# A nanobody against a Streptomyces pentapeptide repeat protein

The surface covered by this nanobody was a patch of loops on a pentapeptide repeat-containing protein from Streptomyces. It mixed histidines, a tryptophan and a leucine with charged side chains and a run of glycines. All structures and outcomes described here were computed, and none was checked at the bench.

Target sequence, possibly one domain of the protein: MSTSPAPARRPHWPHCRRGADPTTDPVGCCGIHVPGYTTCLAHLDDRGRNTYLASLTPGADIDHRGTPFTQNLLQSLLRSLRDPTTGKPHLGKAWFSRATFTGPAHFDGARFAGGALFHEATFTHDARFDSVTFSDHAEFGGGDLHGRRHVQRGDVREGRRVPRGEVRQ

Starting nanobody: QVQLQESGGGLVQAGGSLRLSCAVSGITFSRSIMYWYRQAPGKQRELVAIIYISGMTEYADSAKGRFTISRDNTKNTVYLQMDNLKPEDTAVYYCNAERGKVHYWGQGTQVTVSS

Predicted complex (target, then binder):
Amino acid sequence: MSTSPAPARRPHWPHCRRGADPTTDPVGCCGIHVPGYTTCLAHLDDRGRNTYLASLTPGADIDHRGTPFTQNLLQSLLRSLRDPTTGKPHLGKAWFSRATFTGPAHFDGARFAGGALFHEATFTHDARFDSVTFSDHAEFGGGDLHGRRHVQRGDVREGRRVPRGEVRQ
Amino acid sequence: QVQLQESGGGLVQAGGSLRLSCAVSGITFSRSIMYWYRQAPGKQRELVAIIYISGMTEYADSAKGRFTISRDNTKNTVYLQMDNLKPEDTAVYYCNAERGKVHYWGQGTQVTVSS
Repeated sequence: MSTSPAPARRPHWPHCRRGADPTTDPVGCCGIHVPGYTTCLAHLDDRGRNTYLASLTPGADIDHRGTPFTQNLLQSLLRSLRDPTTGKPHLGKAWFSRATFTGPAHFDGARFAGGALFHEATFTHDARFDSVTFSDHAEFGGGDLHGRRHVQRGDVREGRRVPRGEVRQ
Repeated sequence: QVQLQESGGGLVQAGGSLRLSCAVSGITFSRSIMYWYRQAPGKQRELVAIIYISGMTEYADSAKGRFTISRDNTKNTVYLQMDNLKPEDTAVYYCNAERGKVHYWGQGTQVTVSS
């Protein structure tokens, strides 16, 4: 017996709930809480968001499961993780499970030193992973395959670099 | 034929520990996402833990800090270490393997935690 994920499924993590409505959307926003807050990164006010982003250093582990990323929010996050010696984002373990990317998602040149999870992530526009390094496994399964998402589902193994053009729509 | 065989369930006193195992055959285990679910009487089945191909993990709030999911790709087995068990952990525990968007289920193993 098999089951498939359904839209608006309640996350198994403490989630933002922005916009929840008992009748039309009892779950609301699925973004995981930013530590110390009761909202996700997308729904923090500017002060909270800037405080969180300023706390990040290159190589940090991050967890933004279920978070709705605009292009600008994603770029702000990646900029906060930029390794000053390479000029490129440097992440540890990265949880983006069930995150949604509502604009172009550019991870070009990023280094993921730990595992990277994009399981059930939704990309509504182009997703680019040119010259990305995955030092551990990367997981892309289960995402929406019908809309405008053209992310190549990769079986990226530990130590494998993603050549230009292999992980794109 | 895909088979998932859970073991390690049983009766345990509150505060005790159990280790569940799920042996998997008939699919490439090392390329499968592994899950533990549980279902208590009269309740819907709920997620307990996930372990991805990368080895990264996720836990339901009820399990966080007390349960640990792990996998051994050489034995094609996923484990759930359950510590500090409580009566509300009483349920049938199911393992589940996801490969290529298809989910395969075991028959479940009963865990009963007495007060």

Residues are numbered sequentially along each chain, without an antibody numbering scheme. At the start, the binder's CDR2 lay across target W95, L117, H119, H137 and E139, and reached target H12 and R65. CDR1 met target H119, while CDR3 rested against target G142. Each candidate carried replacements in the nanobody and was compared with the working design, the best one up to that point.

## 1. Y52V+K101M

Y52V+K101M greatly reduced predicted binding. The binder's Y52, in CDR2, had lain against target L117, H119 and E139, and its K101, in CDR3, against target G142. The candidate could not be placed reliably, so its contacts were unknown. Valine probably could not span the surface the ring had covered, though losing the lysine's charge may also have mattered.

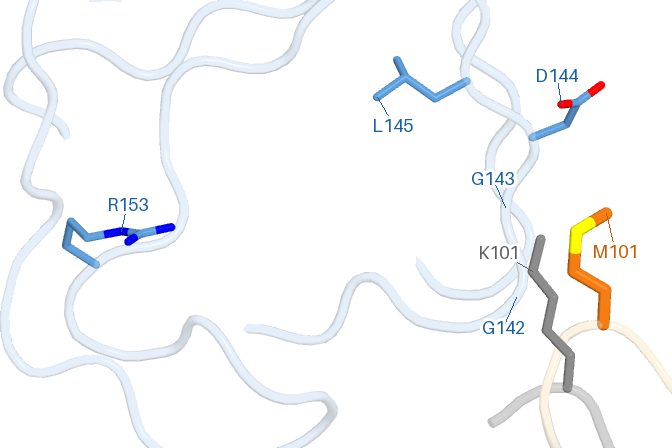
K101M near target G142, G143 and D144, with the old side chain gray, the new one orange and target residues blue. The close-ups each come from a single predicted structure, whose polar contacts are dashed; a bond that most other predictions lack is treated as absent in the text.

## 2. I53F+S54D

With I53F+S54D, predicted binding was reduced, and no dependable binding mode emerged. In CDR2, I53 had only grazed target H137 and E139, while S54 sat against H137. An aspartate so near target E139 may have been repelled, or the phenylalanine may have been too bulky. The starting design was kept.

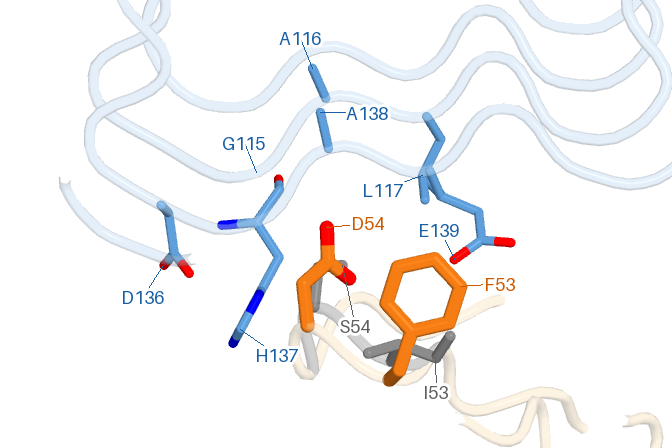
I53F+S54D overlaid on the working design's pose, near target H137 and E139.

## 3. I33Y+I53V

I33Y+I53V was predicted to strengthen binding and became the working design. In CDR1, I33 had contacted only target H119. Tyrosine kept that contact, extended over target E139 and G141, and hydrogen-bonded to E139 and the G141 backbone. Binder V53 just brushed target E139.

The nanobody also shifted: its M56 left target W95 and picked up H137, and its K101 formed a salt bridge with target D144. A ring tipped with a hydroxyl suits a site where glycine leaves the backbone accessible, so Y33 was the likelier contributor, although it was not tested alone.

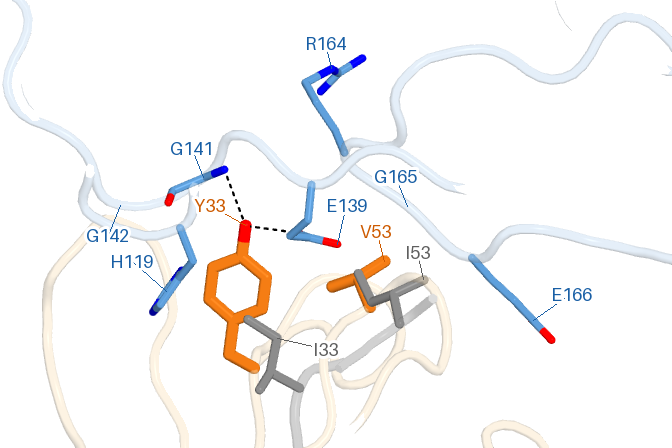
I33Y+I53V with target H119, E139, G141 and G142.

## 4. S54W+Y104F

Predicted binding fell with S54W+Y104F. Binder S54 had been touching target H137 and hydrogen-bonding to E139. Tryptophan still lay against H137 and made backbone hydrogen bonds with both residues, but it lacked serine's small hydroxyl. In CDR3, Y104 had rested on target T3, whereas phenylalanine found no lasting partner. Either loss could have contributed.

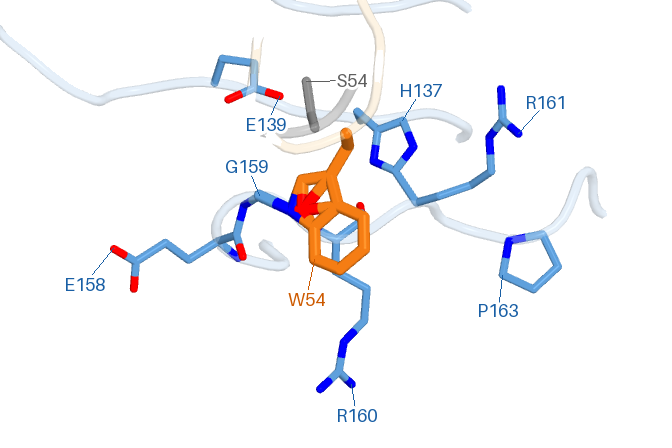
S54W beside target H137 and E139.

## 5. V53L+K101G

V53L+K101G was predicted to weaken binding. Leucine at binder position 53 did more than valine had, contacting target H137 and E139 and adding a backbone hydrogen bond to E139, as did its neighbor S54. However, the nanobody moved, its M56 lost target H137, and glycine at 101 gave up the salt bridge to target D144. The added CDR2 contacts apparently did not make up for these losses.

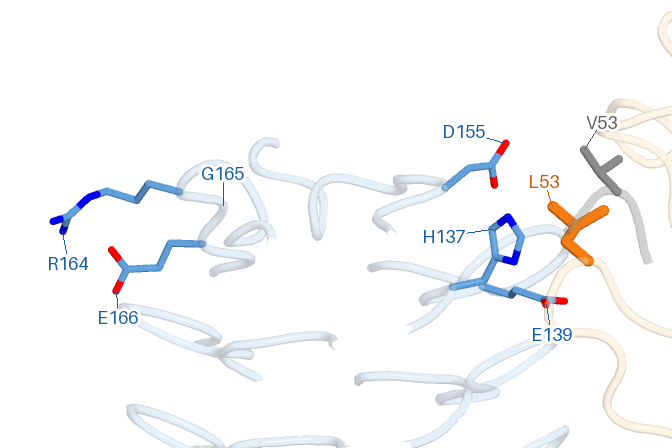
V53L beside target H137 and E139.

## 6. Y52F+V53A

The pair Y52F+V53A reduced predicted binding. Phenylalanine at binder position 52 covered target L117, H119 and E139 just as tyrosine had, and alanine at 53 lost only a faint contact with E139. These contacts explained little of the decline. The tyrosine hydroxyl may have been useful on this partly polar surface, or valine may have helped shape the loop.

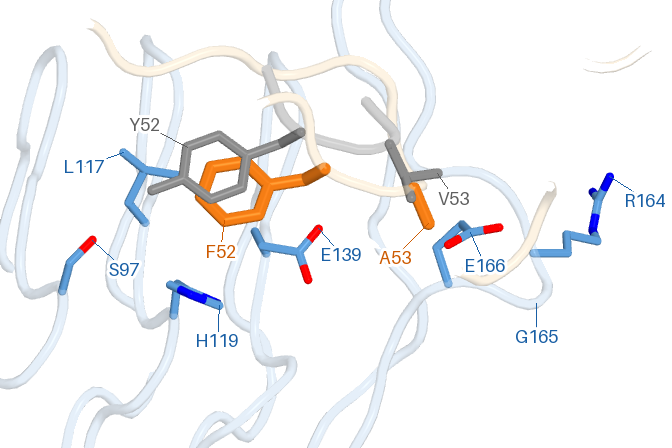
Y52F+V53A with target L117, H119 and E139.

## 7. R31D+Y104Q

R31D+Y104Q left predicted binding essentially unchanged and was not carried forward. In CDR1, R31 had been close to the like-charged target R164. Aspartate removed that apparent repulsion but formed no steady interaction of its own, and glutamine at binder position 104 lost the contact with target T3. Both positions seemed peripheral, unless opposing effects had canceled.

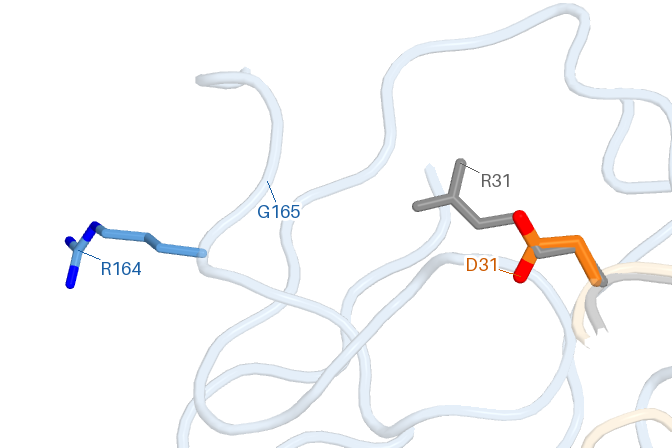
R31D near target R164 and G165.

## 8. S54L+H103E

A large drop in predicted binding followed S54L+H103E, and the candidate had no trustworthy placement. Leucine could not reproduce the side-chain hydrogen bonding available to binder S54 beside target H137 and E139. In CDR3, H103 had contacted target A6, and glutamate brought a negative charge there. The pairing left it unclear which replacement cost more.

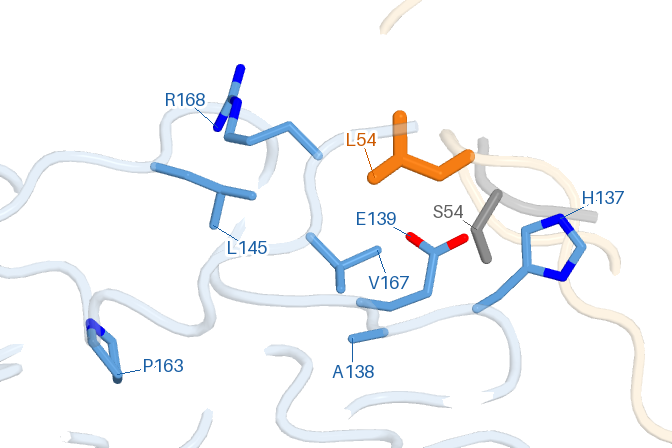
S54L near target H137, A138 and E139.

## 9. Y35F+Y52F

Y35F+Y52F was predicted to weaken binding severely, leaving no reliable model of the complex. Binder Y35 had by then only a light contact with target H119, while Y52 covered L117, H119 and E139. Y52F had been compatible with a defined complex in candidate 6, so removing both hydroxyls near H119 may have left the histidine's surroundings too nonpolar.

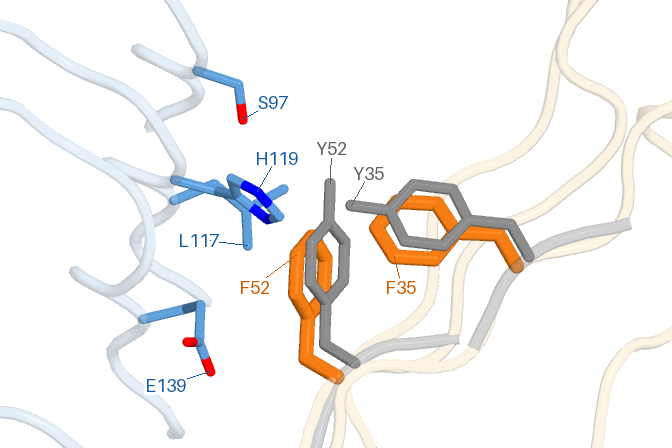
Y35F+Y52F around target L117, H119 and E139.

## 10. R31K+E58K

Predicted binding was greatly reduced by R31K+E58K, and the nanobody's position became uncertain. R31K preserved the positive charge near target R164. E58K was more drastic: this CDR2 glutamate had formed a salt bridge with target R65, hydrogen-bonded to H12, and lain against W95 and L117. Putting a positive charge opposite the arginine was the more plausible cause.

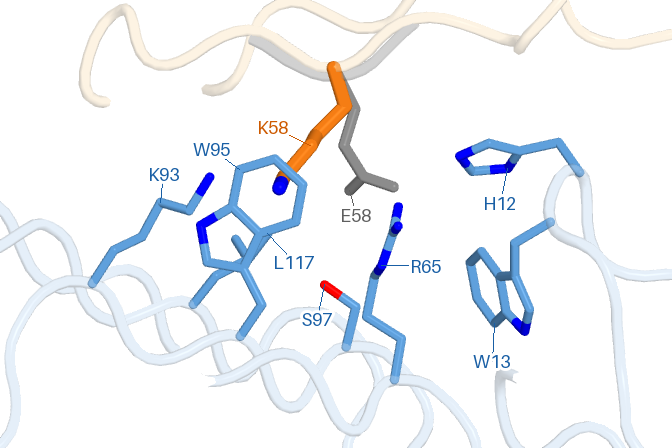
E58K overlaid on the working design's pose, near target H12, R65, W95 and L117.

## 11. S54R+E58D

S54R+E58D improved predicted binding, and both replacements entered the working design. The shorter acid at binder position 58 kept the salt bridge to target R65, the hydrogen bond to H12 and the W95 contact, while trading contact with L117 for packing against H12. Binder R54 lay against target H137 and made backbone hydrogen bonds with H137 and E139.

Elsewhere, binder Y52 and E98 gained hydrogen bonds to target H119, although Y33 stopped packing against E139. Tryptophan at 54 had made the same contacts as arginine without a predicted gain. The benefit may therefore have come from arginine's charge near target E139, from the shorter acid or from the closer engagement of H119.

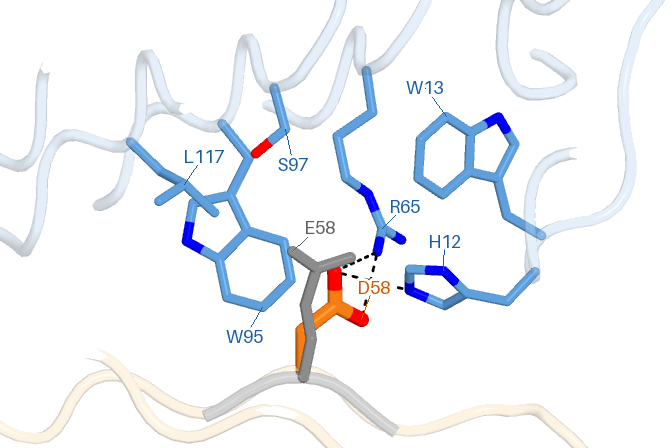
E58D with target H12, R65 and W95.

## 12. Y33R+Y52T

Y33R+Y52T sharply reduced predicted binding, with no credible arrangement of the two proteins. Both binder tyrosines had lain against target H119. Y33 had also hydrogen-bonded to target E139 and the G141 backbone, and Y52 to H119 itself. Arginine might in principle pair with E139, but arginine and threonine together probably could not replace the flat surfaces and well-placed hydroxyls.

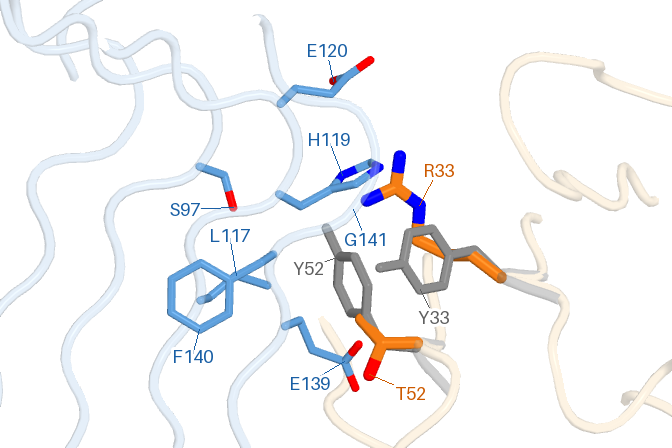
Y33R+Y52T overlaid on the working design's pose, near target H119, E139 and G141.

## 13. Y35K+Y52N

With Y35K+Y52N, predicted binding dropped steeply and the complex was again poorly defined. Binder Y35 had been at the fringe of target H119, whereas Y52 had hydrogen-bonded to it and covered L117 and E139 as well. Asparagine can form hydrogen bonds but has neither the reach nor the area of tyrosine, which made position 52 the stronger suspect.

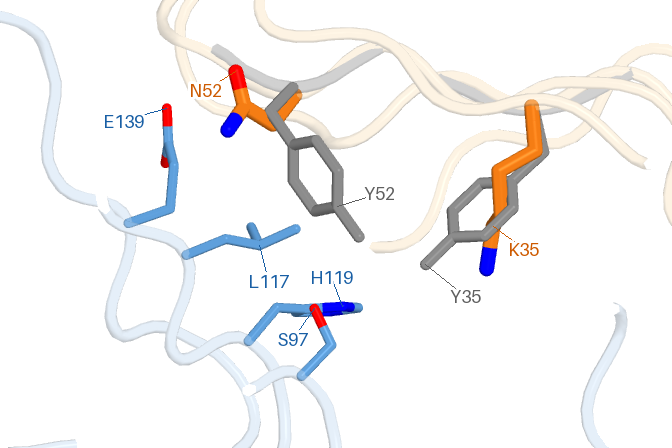
Y35K+Y52N overlaid on the working design's pose, near target L117, H119 and E139.

## 14. D58N+K101N

D58N+K101N was predicted to weaken binding greatly, and no settled placement was found. Asparagine preserved the size of binder D58 but removed the charge that paired with target R65. Binder K101 had been lying along target G142 and hydrogen-bonding to the G143 backbone, which a shorter side chain might not reach. Holds at both ends of the patch were probably disturbed together.

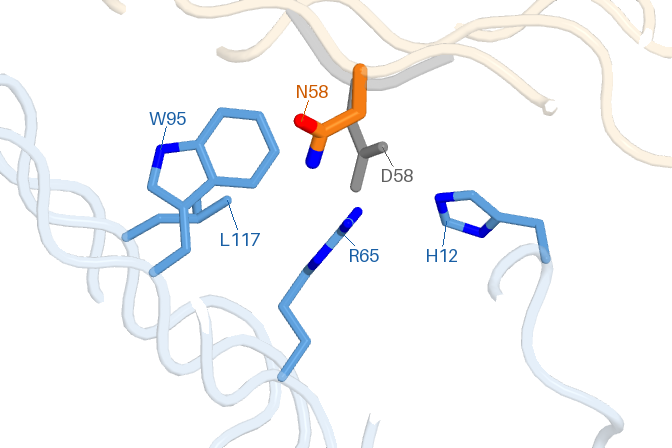
D58N overlaid on the working design's pose, near target H12, R65 and W95.

## 15. Y33M+D58G

Predicted binding fell a long way with Y33M+D58G, whose contacts could not be assigned. Methionine lacked the hydroxyl for binder Y33's hydrogen bonds to target E139 and G141. Glycine left no side chain at binder position 58 to meet target H12, R65 or W95. Either loss might have been enough.

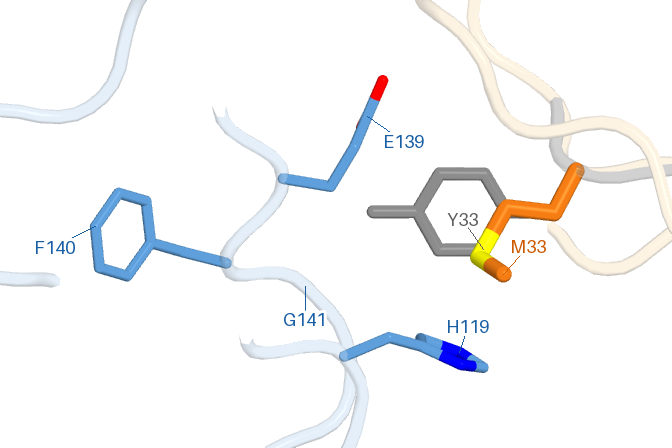
Y33M overlaid on the working design's pose, near target H119, E139 and G141.

## 16. Y35K+Y104K

Y35K+Y104K was predicted to strengthen binding and became the working design. Binder K35 touched target H119 lightly, as tyrosine had, and also brushed E120. Position 104 had no persistent contact before or after. Binder E98 gained packing against target H119, while R54 lost its backbone hydrogen bond to E139.

These small changes did not clearly explain the gain. One possibility was that K35 offset the negative charges of target E120 and binder E98. Its acceptance here also pointed to Y52N as the main problem in candidate 13.

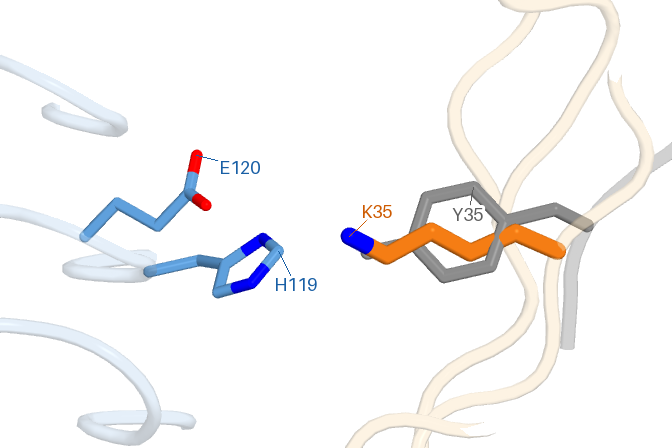
Y35K beside target H119 and E120.

## 17. Y52L+T57V

Y52L+T57V greatly reduced predicted binding and gave no reliable binding mode. In CDR2, T57 had been only marginally in contact with target W95, and valine is similar in shape. Leucine at binder position 52 might suit target L117, but it could not hydrogen-bond to H119 or present a ring to it, so it was the likelier cause.

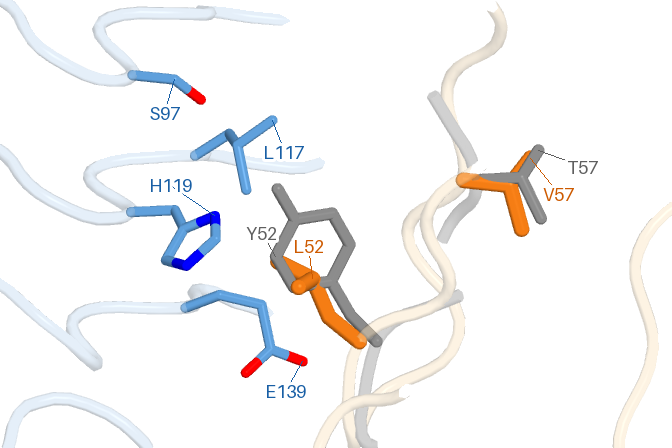
Y52L+T57V overlaid on the working design's pose, near target L117, H119 and E139.

## What the target favored

Candidate 16 was the best design overall, carrying I33Y+Y35K+I53V+S54R+E58D+Y104K. Its predicted binding was far stronger than that of the starting nanobody, and its interface was modelled with confidence.

Final nanobody: QVQLQESGGGLVQAGGSLRLSCAVSGITFSRSYMKWYRQAPGKQRELVAIIYVRGMTDYADSAKGRFTISRDNTKNTVYLQMDNLKPEDTAVYYCNAERGKVHKWGQGTQVTVSS

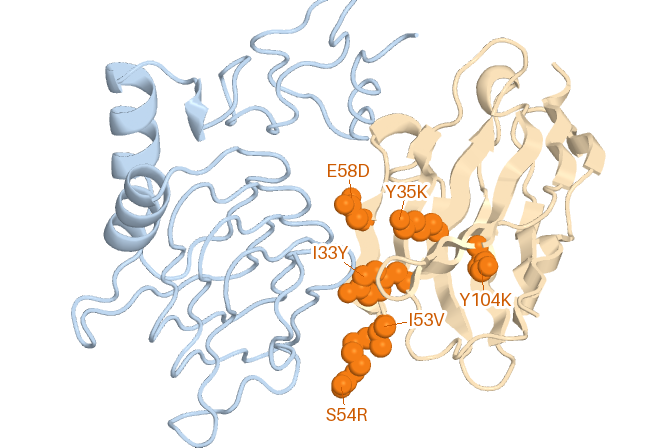
The final complex, with the target pale blue, the binder pale orange and side chains that differ from the start as orange spheres.

The predictions favored tyrosines at binder positions 33 and 52, arranged around target H119 and E139. Y33 hydrogen-bonded to E139 and the G141 backbone, while Y52 covered L117 and hydrogen-bonded to H119. Binder E98 added to the hold on H119, and M56 lay across target G115, L117 and H137, though neither was varied.

Complementary charges flanked this center. Binder position 58 favored an acid facing target R65, H12 and W95, and position 101 a lysine reaching along target G142 to D144. Arginine at 54, valine at 53 and lysines at 35 and 104 accompanied predicted gains, but their separate contributions remained unresolved.

The predictions argued against replacing Y33 or Y52, neutralizing or reversing the charge at 58, removing the lysine at 101, and placing an acidic or bulky hydrophobic side chain at 54. Because every replacement came with a partner, the firmest guidance was the recurring pattern: aromatic rings with hydroxyls at the center, and a matching charge at either end.